# Side-chain swaps in a minibinder against protein frxA

The target is protein frxA from Thermoplasmata, possibly a single domain of it.

Target sequence: MQRSRSKTLVITLGNPFMGEDAIGYKIFEMLEGKVKVVHLPDIFRFNNVYEGEENVIFIDAIYSKKIPEGEIIHLKNDEIFYSLRGKCMDAHFLGIGEAIKILREMMDKFPEKIHFIGISCKKFEFGEIRKKVKKETKKAFEKIMEII

Starting binder sequence: RRRRRRSREEDEEEIERFEKVIRILEKIVDEIIERIEKLADSKDEEDKEELEFYERQLEFARKAIDFLRERAKSLSKTVQKRLNRLLDRLR

Computed backbone of the complex, before any changes:
């Protein structure tokens, strides 16, 4: 069961200057040097960094009225496109899920396996990530390492 | 550098792919605008936070449109005009 760096690429998303929207960047810092990871503020730049890896893990903060703040959501493959129907979650995932559909349609090569890991956030502020959300970045890191 | 010549069939297939993706994006834009309009006058704190989220979704949609516009530059003026009209809706 040999993992190689060319098999898995981790994509952390979000603007590093916007508080809890910067969760992806904090996870990037934890992963840097341990796995193949790239931070993108813009998911559409994925087209520029993908090199044919078999697995890709996308990580982002999500907004949801239904999911407790700090909770980790893990979706695989088609689950990303049709998962979580409801007031809070569907709107955010519709955007990300639809972006991934667009990338799949428009890219010359696209990974066979995709994962999405979302960290539920209620508020996006300038500055440092709140203490509760910092704890959940460690959980997200551990989840990523289980998938790799 | 001069681009490789494509067949008429290849051009038509690529245009169809763009049109499919544009329809997906139009639905996203419609939903974002509708949600913003429903939330715009609310004094509720949760609604204000939700409004901020959808306003950021506008920027996400602009980035998606820009991505498509870059890929459509050498293909079809009709596709480019449709993308420009969609972008105008987000202003």
């Amino acid at each position: 069961m040999q993992r190689s760096r060319s098999k898995t690429l981790v994509i952390t998303l979000g603007n590093p200057f916007m508080g809890e929207d910067a969760i992806g960047y904090k996870i990037f810092e934890m992963l840097e040097g341990k796995v193949k990871v790239v931070h993108l503020p813009d998911i559409f730049r994925f087209n520029n960094v993908y090199e044919g890896e078999e697995n890709v893990i996308f990580i982002d903060a999500i907004y949801s009225k239904k999911i407790p703040e700090g909770e980790i959501i893990h979706l695989k493959n088609d689950e990303i496109f049709y998962s979580l129907r409801g007031k809070c979650m569907d709107a955010h995932f519709l955007g990300i899920g639809e972006a991934i559909k667009i990338l799949r349609e428009m890219m010359d090569k696209f990974p066979e396996k995709i994962h999405f890991i979302g960290i539920s956030c209620k508020k996006f502020e300038f500055g440092e990530i709140r203490k509760k959300v910092k704890k959940e970045t460690k959980k997200a890191f551990e989840k990523i390492m289980e998938i790799i | 550098r001069r681009r490789r010549r494509r067949s008429r069939e290849e051009d038509e297939e690529e245009i169809e792919r763009f049109e499919k993706v544009i329809r997906i994006l139009e639905k996203i834009v419609d939903e974002i605008i509708e949600r913003i309009e429903k939330l715009a006058d609310s004094k509720d704190e949760e609604d204000k936070e939700e409004l901020e989220f959808y306003e950021r979704q506008l920027e996400f949609a602009r980035k998606a449109i820009d991505f498509l516009r870059e890929r459509a530059k050498s293909l079809s003026k009709t596709v480019q005009k449709r993308l420009n009209r969609l972008l105008d809706r987000l202003r």

Every structure here is computed, and every change in binding is a prediction rather than a measurement.

## A64V

The swap A64V, in the binder's second helix, weakens predicted binding. Valine rests against target F44 as alanine does, while a salt bridge between binder E50 and target K65 disappears. The branched side chain may crowd a close fit, and the starting design remains the current lead.

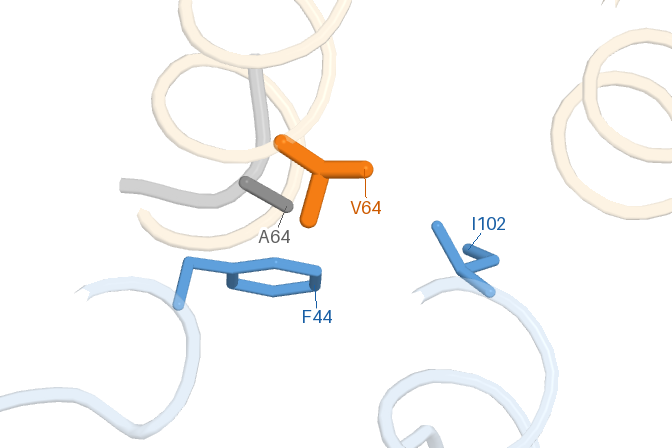
A64V beside target F44 and I102, with the old side chain gray, the new one orange and target residues blue. Throughout, dashed lines are the polar contacts of just the one model drawn; a bond that most other predictions lack is treated as absent in the text.

## R17N and I28H

With R17N and I28H in the first helix, computed binding falls sharply. In the current lead, R17 grazes target E105 and I28 lies against target E98. The variant has no reliable modelled placement, so neither swap can be singled out, and both are dropped.

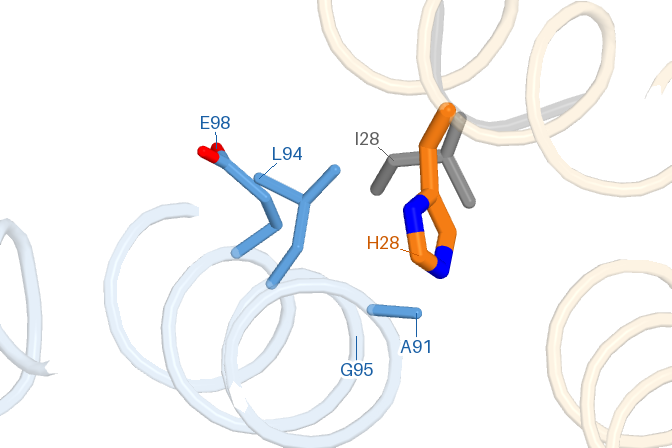
I28H, overlaid on the earlier design's pose, with target A91, L94, G95 and E98.

## E49R and F60A

Combining E49R and F60A leaves predicted binding about level. Binder position 49 stays peripheral. F60 covers target I43, F44, G95 and A99, whereas alanine only brushes F44. The ring seems dispensable, although R49 or a new contact between binder E31 and target F93 could be compensating. Neither swap is kept.

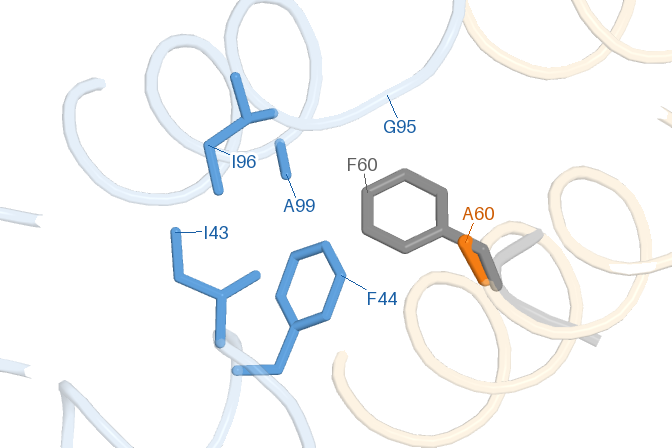
F60A with target I43, F44, G95, I96 and A99.

## K20R

K20R makes little difference to computed binding. Arginine preserves lysine's salt bridge to target E105, though with less packing, so either positive group appears to serve. Lysine stays.

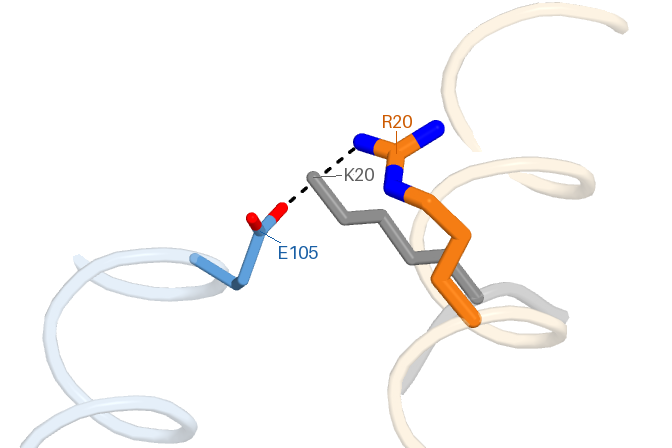
K20R with target E105.

## V21T and F53Y

The modelled interface holds steady under V21T and F53Y. Binder V21 touches target I102, E105 and M106, while the more polar threonine keeps only I102. The ring at 53 retains target Y63 and trades H92 for F93. Gains and losses may cancel, and the current lead stands.

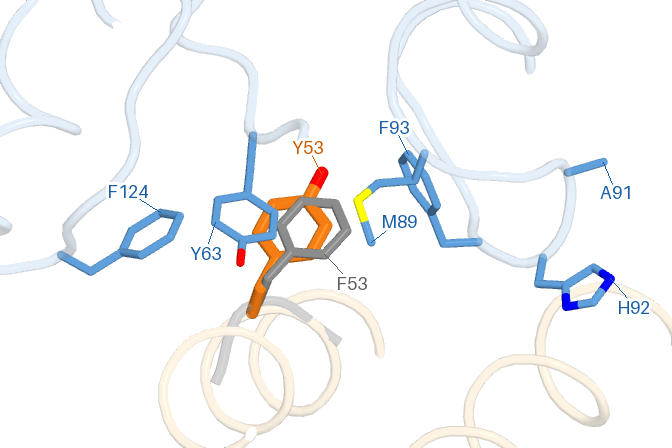
F53Y with target Y63, M89, A91, H92, F93 and F124.

## F60W

F60W is neutral by the score. The larger ring still meets target F44, G95 and A99 but gives up I43. Extra bulk brings no evident benefit and is not adopted.

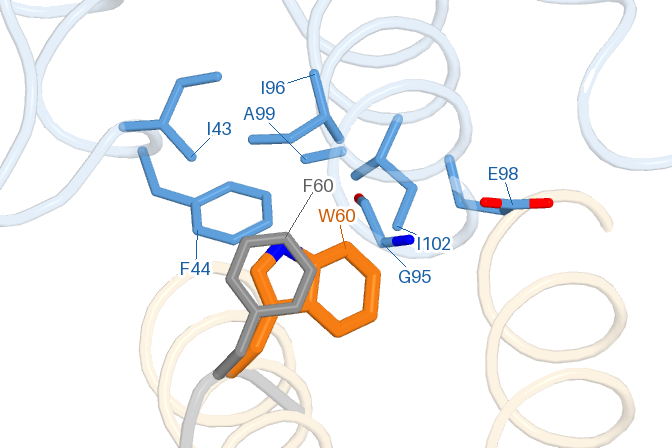
F60W with target I43, F44, G95, I96, E98, A99 and I102.

## F60M

Computed binding goes up with F60M, which becomes the current lead. Methionine keeps target G95 and adds I96, letting go of I43, F44 and A99. Elsewhere, binder D47 pairs with target K65 and binder F53 reaches target F124, although binder E52 nears the like-charged target E125. A flexible hydrophobic chain may let the helix settle better than a rigid ring or short alanine does.

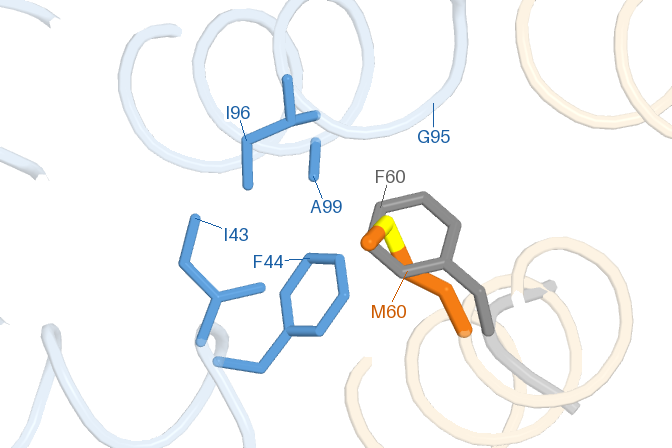
F60M with target I43, F44, G95, I96 and A99.

## R56A

R56A is computed to be unfavorable. In the current lead, this second-helix arginine forms a salt bridge with target D21 and lies against target F124. Alanine reaches neither, and binder F53 also loses F124. Both length and charge probably matter, and arginine is retained.

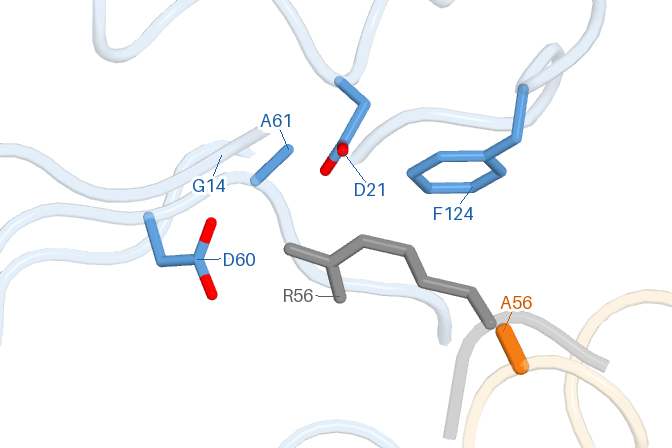
R56A with target G14, D21, D60, A61 and F124.

## F18E and F67A

Together, F18E and F67A make predicted binding far weaker. Binder F18 and F67 converge on target M106 from different helices, and F67 also contacts target F44 and N47. No trustworthy arrangement emerges for the variant, which is discarded. Stripping two rings from one largely nonpolar patch is a plausible cause, but their shares are unknown.

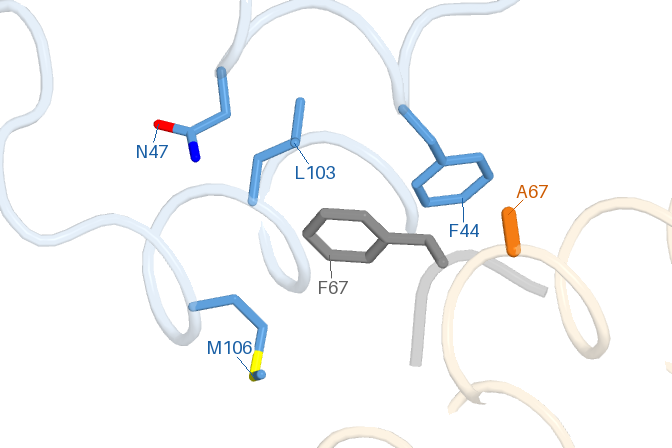
F67A with target F44, N47, L103 and M106.

## E49S

Predicted binding is essentially unchanged by E49S. Glutamate only skims target Y63, K122 and K123, and serine skims K122 alone. This edge position seems to contribute little, and E49 stays.

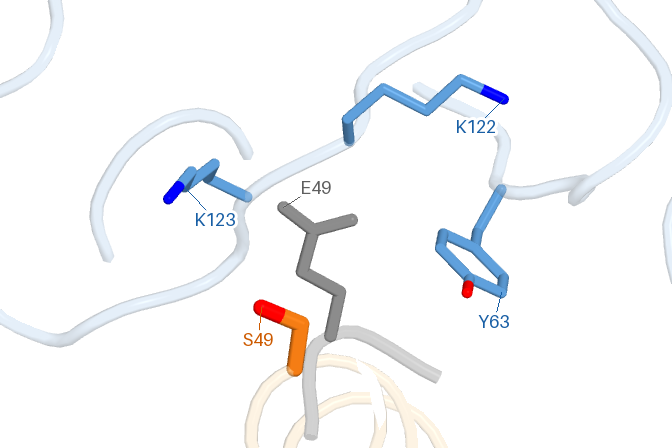
E49S with target Y63, K122 and K123.

## I28K and K63L

The pair I28K and K63L scores on a par with the current lead. Lysine at 28 keeps target E98 and adds L94, while leucine at 63 keeps target D42 and adds F44. Lost contacts with target K65 and Y63 may offset these additions. Neither swap carries forward.

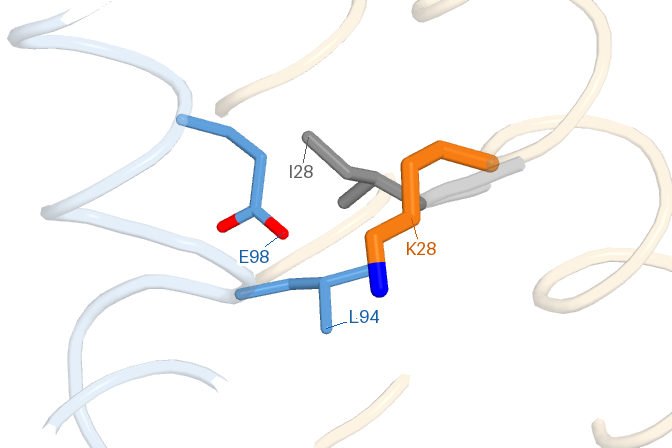
I28K with target L94 and E98.

## E14F

With E14F, the modelled interface improves, giving a new lead. This first-helix glutamate hardly reaches target M106, whereas phenylalanine sits against it. A ring is a natural partner for methionine's nonpolar, sulfur-containing chain, which probably explains the gain despite lost salt bridges to target E105 and K65.

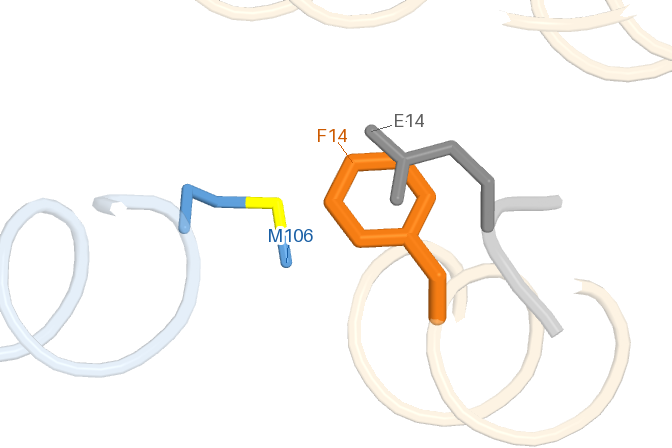
E14F with target M106.

## I28Q and E46D

Predicted binding is stronger with I28Q and E46D, and both enter the current lead. Glutamine exchanges isoleucine's packing on target E98 for light contacts with H92, F93, L94 and E98. Binder position 46 has no lasting target contact either way. Binder R17 gains a salt bridge to target E105 and M60 reaches target I43, but the credit cannot be divided between the swaps.

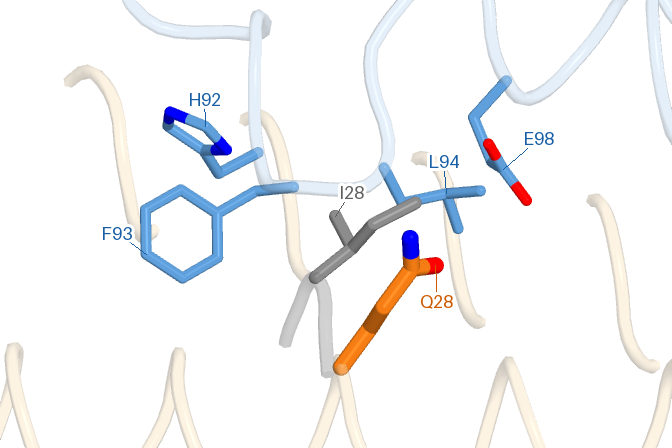
I28Q with target H92, F93, L94 and E98.

## F18A

F18A barely moves computed binding. Alanine gives up most of the contact with target M106, and binder R17 loses its salt bridge. Binder F14, F67 and L68 may cover the methionine well enough without this ring. F18 remains in the current lead.

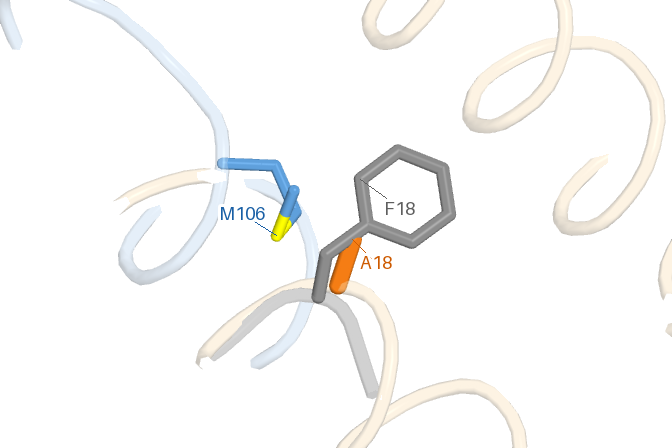
F18A with target M106.

## I32L and F67L

The modelled interface deteriorates greatly under I32L and F67L, so neither is kept. Binder position 32 contacts target F93 before and after. Leucine at 67 retains target F44, N47 and M106 but loses the ring's reach to I102 and L103, and binder M60 and K63 also shed contacts. An underfilled patch at 67 is the likelier explanation, though that swap is not isolated.

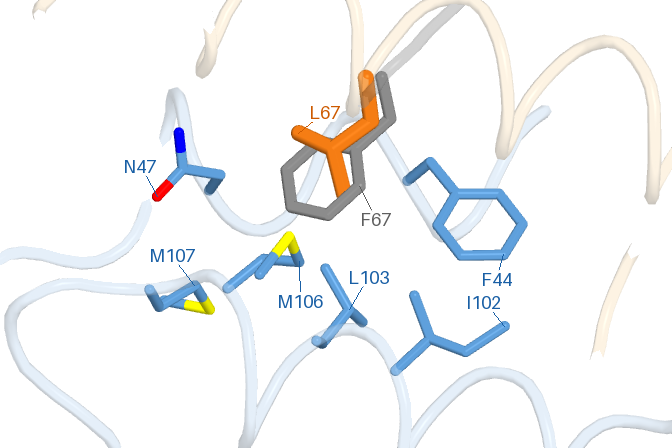
F67L with target F44, N47, I102, L103, M106 and M107.

## K20R on the current lead

Repeating K20R leaves predicted binding much as it is. Neither side chain now contacts the target steadily, and binder R17 supplies the salt bridge to target E105. Lysine is retained.

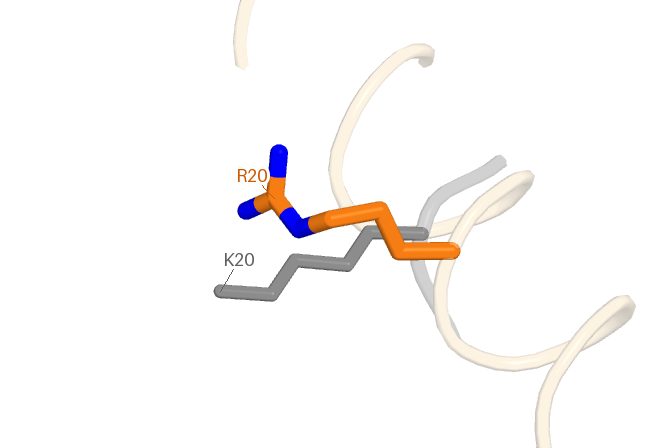
K20R, with no target residue close enough to be drawn.

## F14P and Q57K

A variant carrying F14P and Q57K is far inferior by the score and is set aside. Proline loses the contact with target M106 and may distort the first helix. In the second helix, Q57 lies along target F93 and L94 and hydrogen-bonds to the backbone of L94 and G95, whereas lysine merely grazes A91. Either loss could account for the decline.

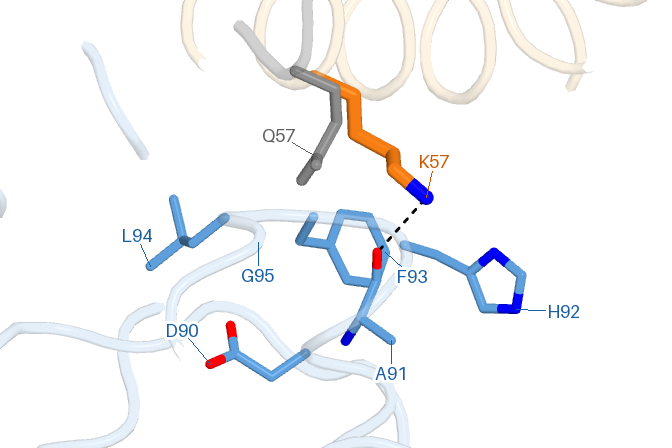
Q57K with target D90, A91, H92, F93, L94 and G95.

## K63L

On its own, K63L has no appreciable effect on computed binding. Lysine and leucine both rest against target D42 and F44, suggesting that the carbon chain matters more than the charge. The current lead is unchanged.

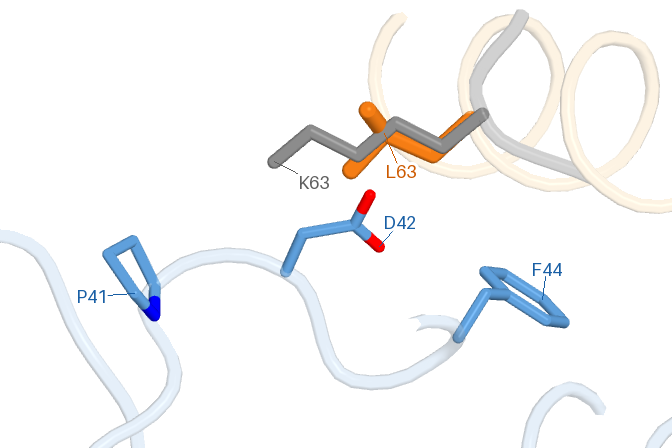
K63L with target P41, D42 and F44.

## The best design and what the target favors

The best design carries E14F, I28Q, E46D and F60M. Its interface is modelled with confidence, and its predicted binding is far stronger than at the start.

Final binder sequence: RRRRRRSREEDEEFIERFEKVIRILEKQVDEIIERIEKLADSKDEDDKEELEFYERQLEMARKAIDFLRERAKSLSKTVQKRLNRLLDRLR

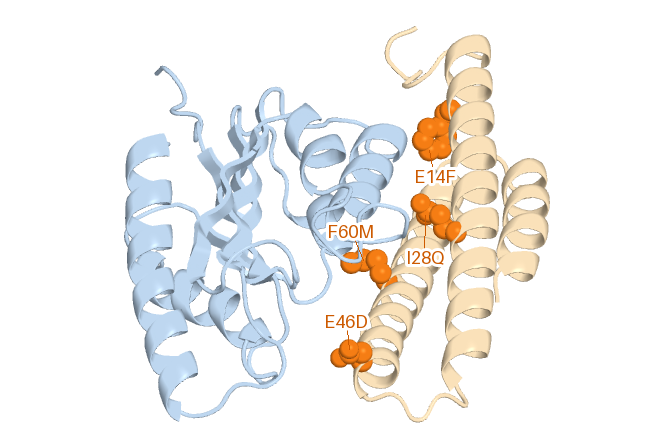
The whole final complex, with the target pale blue, the binder pale orange and side chains that differ from the start as orange spheres.

The predictions favor nonpolar cover for the target patch formed by F44, I102, L103 and M106. On the binder, that means phenylalanine at 14, small alanine at 64 and flexible methionine at 60. Phenylalanine at 67 also looks important, although the evidence comes from paired swaps.

Polar contacts complement this patch. The predictions favor arginine at binder position 56, which can reach target D21 and F124. More tentatively, they support glutamine at 57 for the backbone of target L94 and G95, and the combination of Q28 and D46. Binder positions 18, 20, 49 and 63 appear more forgiving.

The changes to avoid are valine at 64 and alanine at 56, along with the pairs R17N/I28H and F14P/Q57K and combinations that shrink F67.